The starting design is an antibody Fv whose heavy and light chains both rest on the target, the ferric uptake regulation protein of Vibrio. All structures and binding effects described here come from prediction, not from laboratory measurement.

Target sequence: MDPTILEQIERICAERGVRLTPQRRRVFELICSNRRASSAYELLEQLKESEPQAKPPTVYRALDFLLEQGFIHRVESNNSFITCCSFNTQQHFFQLLICDKCGDVVELEDETLISLLANNAEKHGFKLTNNVIETHGECQACCSETK

Starting design: VH: QVQLQQSGPGLVKPSGTLSLTCAVSGALIDKDVWLSWVRQSPGRGLEWIGGIFIGAGPDYSPSLKSRVTMSVDQPKNQFSLHLTSVTAADTAVYYCARIGTLSEYWGQGTLVTVSS VL: DIQLTQSPSSLSVSVGDRVTITCRASQAIDDDLAWYQQKPGKAPKLLLYAANILRSGVPSRFSGSGSGTDFTLTISSLQPEDFATYYCQHYGDVSFFGGGTKVEIK

In silico complex, binder last:
Amino acid sequence: MDPTILEQIERICAERGVRLTPQRRRVFELICSNRRASSAYELLEQLKESEPQAKPPTVYRALDFLLEQGFIHRVESNNSFITCCSFNTQQHFFQLLICDKCGDVVELEDETLISLLANNAEKHGFKLTNNVIETHGECQACCSETK
Amino acid sequence: QVQLQQSGPGLVKPSGTLSLTCAVSGALIDKDVWLSWVRQSPGRGLEWIGGIFIGAGPDYSPSLKSRVTMSVDQPKNQFSLHLTSVTAADTAVYYCARIGTLSEYWGQGTLVTVSS
Amino acid sequence: DIQLTQSPSSLSVSVGDRVTITCRASQAIDDDLAWYQQKPGKAPKLLLYAANILRSGVPSRFSGSGSGTDFTLTISSLQPEDFATYYCQHYGDVSFFGGGTKVEIK
Repeated sequence: MDPTILEQIERICAERGVRLTPQRRRVFELICSNRRASSAYELLEQLKESEPQAKPPTVYRALDFLLEQGFIHRVESNNSFITCCSFNTQQHFFQLLICDKCGDVVELEDETLISLLANNAEKHGFKLTNNVIETHGECQACCSETK
Repeated sequence: QVQLQQSGPGLVKPSGTLSLTCAVSGALIDKDVWLSWVRQSPGRGLEWIGGIFIGAGPDYSPSLKSRVTMSVDQPKNQFSLHLTSVTAADTAVYYCARIGTLSEYWGQGTLVTVSS
Repeated sequence: DIQLTQSPSSLSVSVGDRVTITCRASQAIDDDLAWYQQKPGKAPKLLLYAANILRSGVPSRFSGSGSGTDFTLTISSLQPEDFATYYCQHYGDVSFFGGGTKVEIK
């Protein structure tokens, strides 16, 4: 994990005129520190360790903020959240490798794959505005267990 | 398209139980959404009644906690409100809501009148 | 226990007016405040969350400000579709709504 990620997020928030409140920062930190995609329920339970009075809307409003600012992605297949690889304002295209056994997620940005998908879309008259590919399987660790 | 459809009796006798059901279509009720009930009366405005995550205990408004029960029927994709020992003060329009990330959907509202 | 006090309880205004509605919390709630719009016979609609973040699809004439205990919803130039009742809501602790502010045609 890039150790300057929080500084980058704070800079972007300042540039956009929005606030990275302690609670929004904490939810982002939880998502970053989790090695796998985290659900809203899991994030609420973790948040309660430091904020025992936290309620589900607290987490949903923080997630809404983080999603709208482009700091996290939603993994659509299981309604969980991971951090973005990059926080630039350009379109963000990536592939997710999701382990069905342990929930580990690997995020990939491959320029060749991105170009291929864009070209295929143009052949069918589509203009891509967003492209997230969710690929399911078993990670190396889980494959070793089932020998 | 996500829709919340409310059902239940619009007339309840004093000391009886108010029971309402909210059916969700176009999205699933899972452990990652907040299911809530809110009521509205002319003299009191909007009043949050309670909410529930699947797999976590419900959370109720302190003023109603002794009389309210919420439940989820996940197979039917429905959730329900029960309010006991009702009085005329419980006459209101009742709304259900489903709150998730970048999503918030409300039912159409049900007027429940407490009267003999 | 957090109480939200909205003022005024009603406003009589004309199209094009700048409208300001206040919400005061009985204790500090950081930015954990939402604003809802409700038209007669309809469910409330979320306009803003986190005190000043507009929901997607909400017109830019709506804005919010404040933190801690004092919050403001502003409509910079009122449109005919903005005549409604507005509610603030605290969502970071026990969920409470303010008493509402009815915005009416003068």

Numbering runs sequentially along each chain, without an antibody scheme. Binder residues are marked heavy or light, and all others belong to the target.

The Fv straddles the helix running from P56 to Q69. Heavy W34 and F53 lie against P56 and Y60, while CDR-H3 reaches D64, R74 and F81. Light Y49 covers R61, D64 and F65, and light D30 and D31 pair with R19.

## Step 1: Heavy 34, 55 and 101

What happens with heavy W34Y/G55N/T101V? The design ranks about level with the start, which remains the running best. Heavy Y34 covers P56, P57 and Y60 as tryptophan did, and heavy N55 leans on Y41. Heavy V101 lacks threonine's hydroxyl and loses that hydrogen bond to R74, but keeps the backbone one.

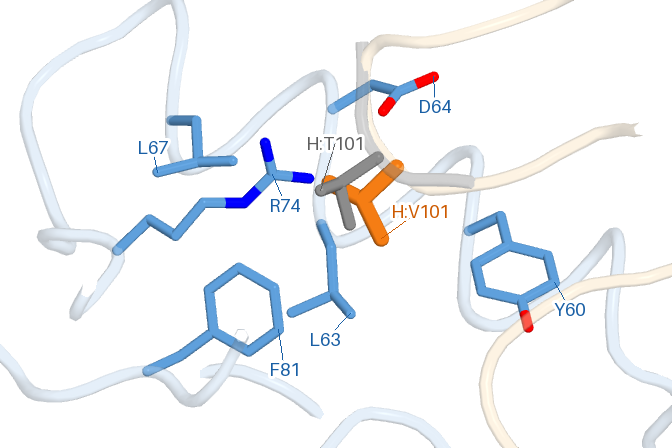
Heavy T101V near target Y60, L63, R74 and F81, with the old side chain gray, the new one orange and target residues blue. Here and below, any dashes link polar atoms that lie close in one sampled model; the text counts only contacts that most of the models share.

## Step 2: Three loops

How does heavy F53M/G100R/T101V with light G92Y fare? It outperforms the start in silico and becomes the running best. Heavy V101 sits against Y60, L63 and F81, a nonpolar patch that plausibly suits valine. Heavy M53 covers less than phenylalanine did, and heavy R100 and light Y92 only graze the target, so the contacts offer no clear cause.

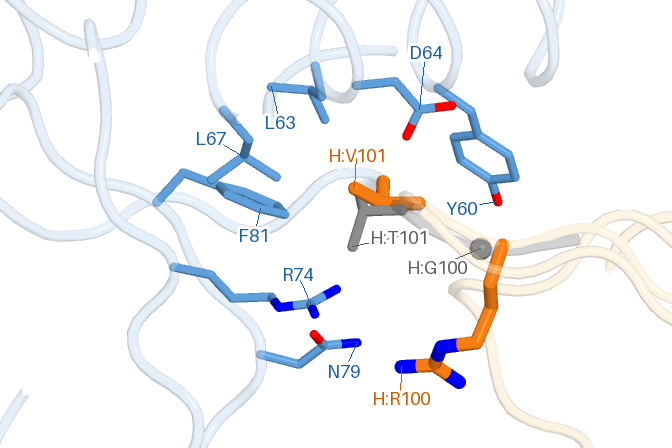
Heavy T101V and G100R near target Y60, L63, R74, N79 and F81.

## Step 3: Two valines and CDR-L3

Does heavy W34V/I99V with light Y92P/D93Y help? It is predicted to impair binding and is dropped. Heavy V34 no longer reaches P57, and heavy V99 stays marginal. Light P92 gains a hold on T58 and light Y93 meets Q53, but these may not repay the loss of a broad aromatic face.

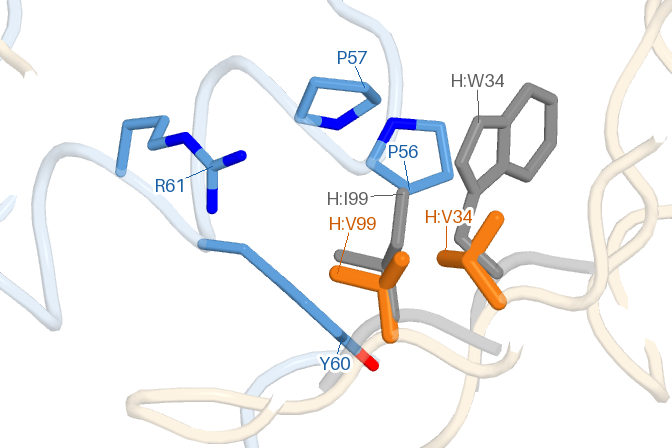
Heavy W34V and I99V near target P56, P57, Y60 and R61.

## Step 4: Proline and aromatics

What of heavy V33P with light D31Y/Y92F? The result is a predicted loss, so the running best stands. Heavy P33, in CDR-H1, loses the backbone hydrogen bond to Y60. Light Y31, in CDR-L1, trades salt bridges with R19 and R24 for a hydrogen bond to R19. These losses may outweigh light F92's new contacts with Q23, A54 and T58.

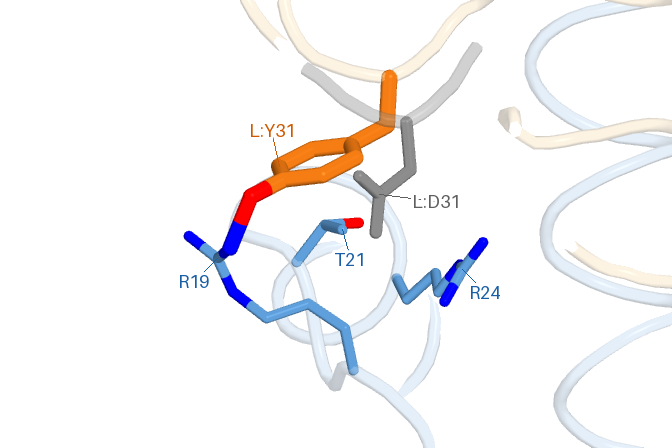
Light D31Y near target R19, T21 and R24.

## Step 5: In and around the second loops

Where does heavy G55D with light Y49L/I53V rank? About level, and it is not kept. Light L49, a framework residue, still covers R61, D64 and F65 without tyrosine's hydrogen bonds, suggesting that packing matters more here. Light V53 stays on F65, and heavy D55 meets Y41.

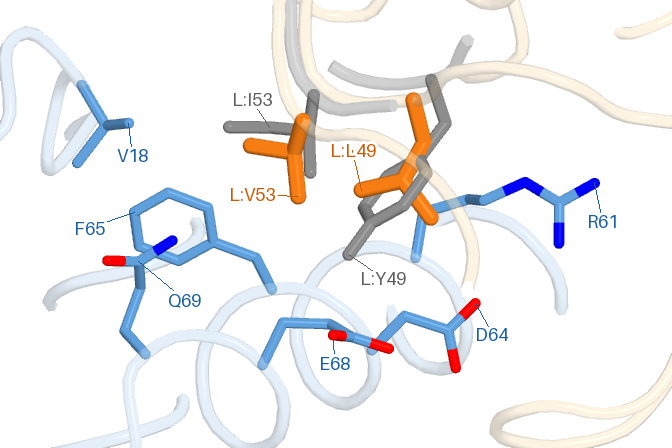
Light Y49L and I53V near target V18, R61, D64, F65 and E68.

## Step 6: CDR-H3 and two light-chain charges

Can heavy I99V/L102H with light D32G/R55K do better? This set underperforms in silico and is discarded. Heavy H102 adds a hydrogen bond to D64 but leaves E68, while heavy V99 settles on Y60. Light G32 loses only a glancing contact. Light K55, though still positive, loses the salt bridge to D64, perhaps because lysine is shorter than arginine.

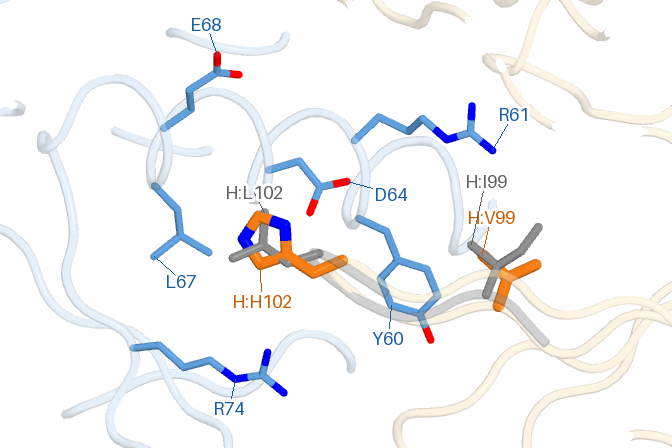
Heavy L102H and I99V near target Y60, R61, D64, L67 and E68.

## Step 7: Moving an aspartate

What follows from heavy D59A/L102V with light Y49D? The combination is predicted to destabilize the complex and is set aside. Heavy A59 cannot form the salt bridge to K55, and heavy V102 keeps only its backbone bond to D64. Light D49 abandons F65 and brings a negative charge near D64, a likely source of repulsion.

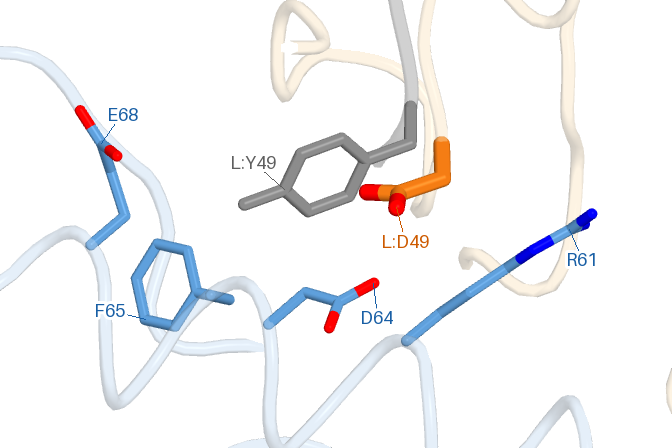
Light Y49D near target R61, D64, F65 and E68.

## Step 8: Methionines and a tryptophan

How about heavy W34M/V101M with light A50W? It ranks far lower and is rejected. The prediction gives no reliable placement, so there are no new contacts to read. Heavy W34 and V101 both rested on Y60, and light A50 skimmed R24. Lost aromatic packing or crowding could be responsible, but neither is demonstrated.

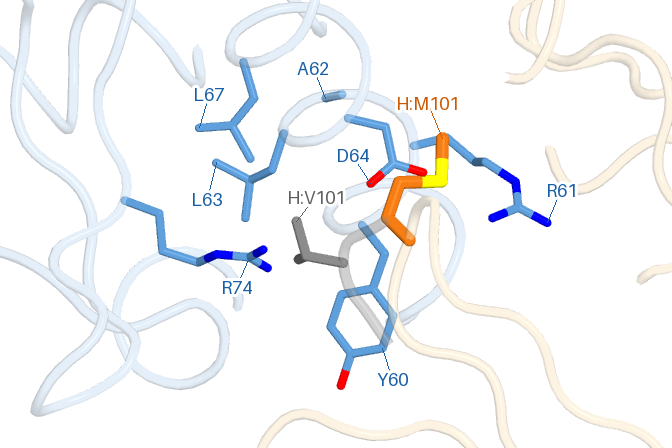
Heavy V101M laid onto the earlier design's pose, near target Y60, L63, D64 and R74.

## Step 9: Each heavy loop

What does heavy D32E/M53Q/L102Y bring? A predicted gain, making it the running best. One carbon longer than aspartate, heavy E32 keeps the bonds to Y41 and Y60 and adds hydrogen bonds to S39 and the A40 backbone. Heavy Q53 retains its packing and bonds to Y60, while heavy Y102 bonds to E68 as light Y49 lets go of it. The richer polar network may explain the gain.

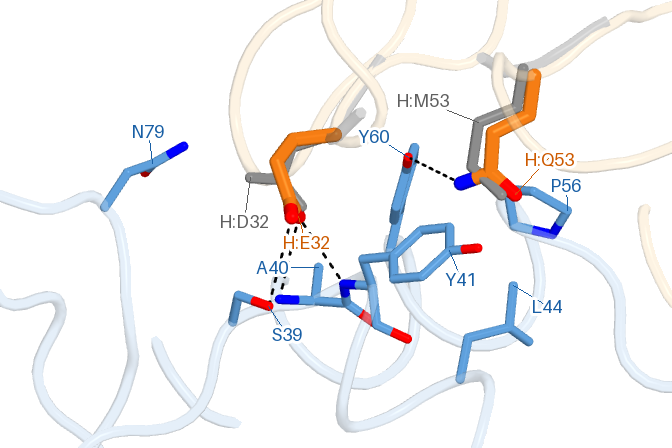
Heavy D32E and M53Q near target S39, A40, Y41, P56 and Y60.

## Step 10: Both positions 55 and heavy 101

Is heavy G55N/V101I with light R55Y an advance? It underperforms by a wide margin in silico and is not retained. Heavy I101 loses its packing on Y60 and R74 and the backbone bond to R74, hinting that the site has little spare room. Light Y55 gives up the D64 salt bridge, and heavy N55 remains peripheral.

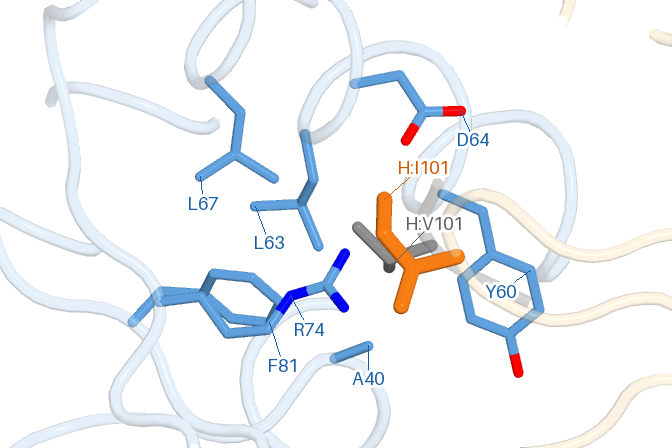
Heavy V101I near target Y60, L63, D64, R74 and F81.

## Step 11: Similar-sized replacements

Does heavy Q53L with light D30E/N52S shift the prediction? Hardly, and the running best is unchanged. Heavy L53 packs on Y41 and P56 without bonding to Y60. Light S52 drops a backbone contact with G17, and light E30 stays at the fringe. Neither lost hydrogen bond appears essential.

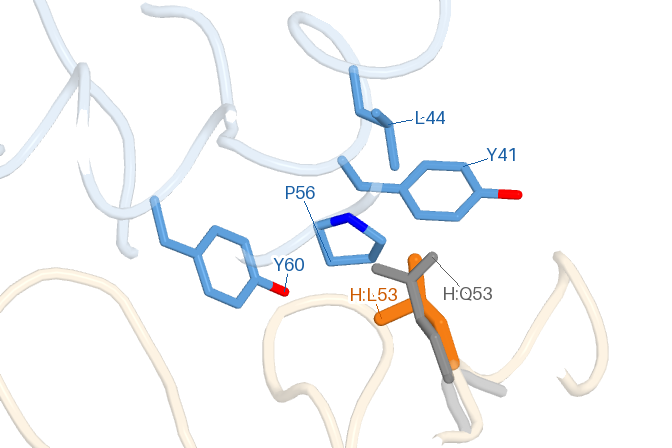
Heavy Q53L near target Y41, P56 and Y60.

## Step 12: Larger rings

What comes of heavy I99Y with light Y49W/L54Y? The design ranks lower and is not carried forward. Heavy Y99 gains hydrogen bonds to R61 and D64, but light W49 leaves R61, and light D31 loses its salt bridge to R19. Light Y54 makes no lasting contact. The added bulk may disturb the light chain's seating.

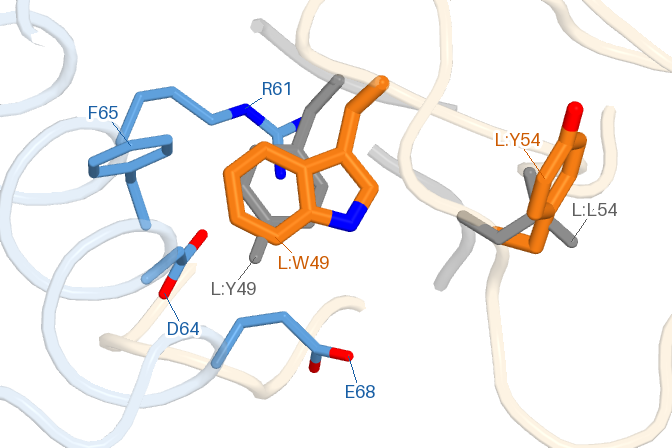
Light Y49W and L54Y near target R61, D64, F65 and E68.

## Step 13: Rearranging acids

How does heavy E32S with light D31T/N52D/D93S compare? It brings a large predicted loss and is abandoned. Heavy S32 keeps only the backbone bond to Y60, losing S39, A40 and Y41. Light T31 loses R19 and R24, although light D52 pairs with both, and light S93 touches Q53. With the arginines still partnered, the missing glutamate is a plausible cause, though it is not isolated.

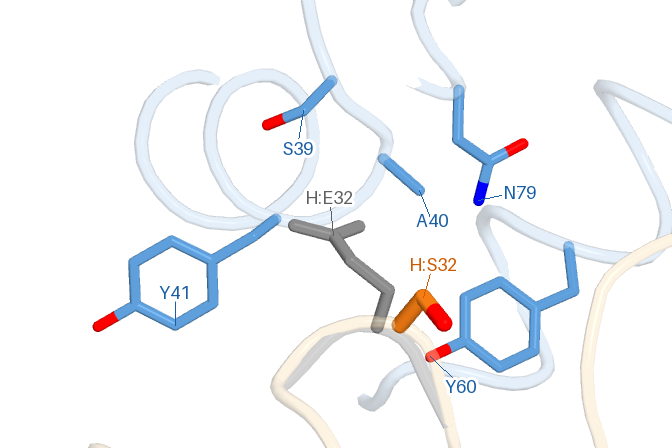
Heavy E32S near target S39, A40, Y41 and Y60.

## Step 14: Three glycines

What about heavy R100G/Y102G with light Y92G? It is predicted to improve binding and becomes the running best. Heavy 100 and light 92 return to their starting glycines, shedding side chains that made little contact. Heavy G102 gives up L67 and E68 but keeps the backbone bond to D64. The contacts do not explain the gain, though less crowded loops might.

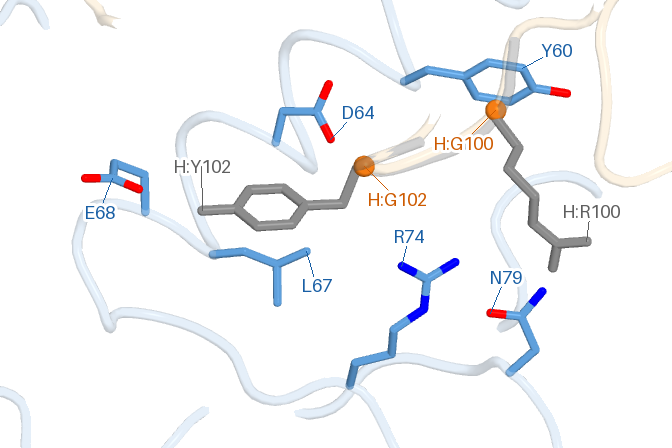
Heavy Y102G and R100G near target Y60, D64, L67, E68 and N79.

## Step 15: Heavy 100 and two light loops

Where does heavy G100Y with light D32S/Y91F/G92L land? There is no clear predicted change, so the running best stays. Heavy Y100 packs on A40, Y60 and N79 and bonds to the N79 backbone. Light F91 moves from R61 to P57, while light S32 and L92 contribute little contact. Gains and losses may cancel.

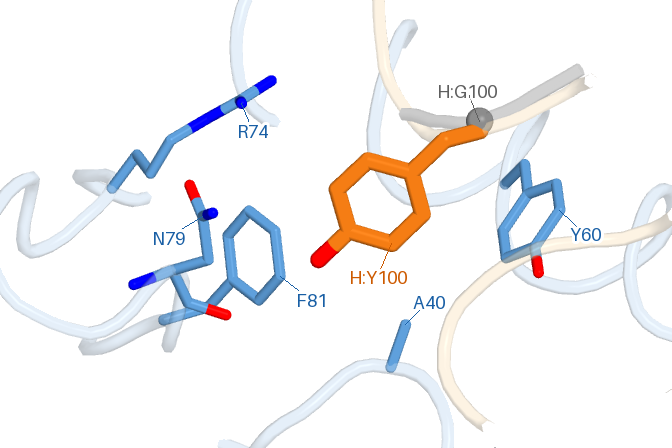
Heavy G100Y near target A40, Y60 and N79.

## What the target wants

The overall best is the step 14 design, which ranks far higher than the start and has a confidently predicted interface. It carries heavy D32E/F53Q/T101V/L102G and the original light chain.

Final design: VH: QVQLQQSGPGLVKPSGTLSLTCAVSGALIDKEVWLSWVRQSPGRGLEWIGGIQIGAGPDYSPSLKSRVTMSVDQPKNQFSLHLTSVTAADTAVYYCARIGVGSEYWGQGTLVTVSS VL: DIQLTQSPSSLSVSVGDRVTITCRASQAIDDDLAWYQQKPGKAPKLLLYAANILRSGVPSRFSGSGSGTDFTLTISSLQPEDFATYYCQHYGDVSFFGGGTKVEIK

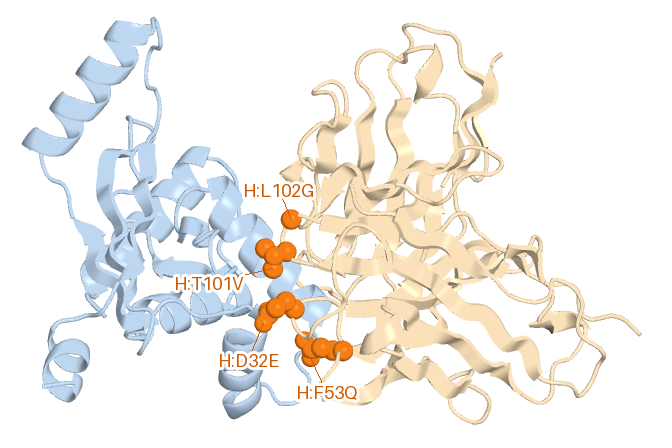
The final complex, with the target pale blue, the binder pale orange and side chains that differ from the start as orange spheres.

Every step combines substitutions, so single-position preferences are inferences. The predictions favor glutamate at heavy 32 to reach S39, A40 and Y41, an aromatic at heavy 34 over P56 and P57, and compact valine at heavy 101 against Y60, L63, R74 and F81. Heavy 53 accepts polar or nonpolar side chains that cover Y41 and P56. Heavy 102 holds D64 through its backbone, and glycine suffices there.

They also favor keeping acids opposite the target's positive charges: heavy D59 at K55, heavy E104 at R61 and light D31 at R19. At light 49, tyrosine or leucine covers R61, D64 and F65.

Designs rank lower when they include a nonaromatic at heavy 34, a side chain larger than valine at heavy 101, proline at heavy 33, aspartate or tryptophan at light 49, or a replacement for heavy I99, light D31 or light R55. The predictions favor avoiding these changes and preserving the existing fit over adding bulk merely to make more contacts.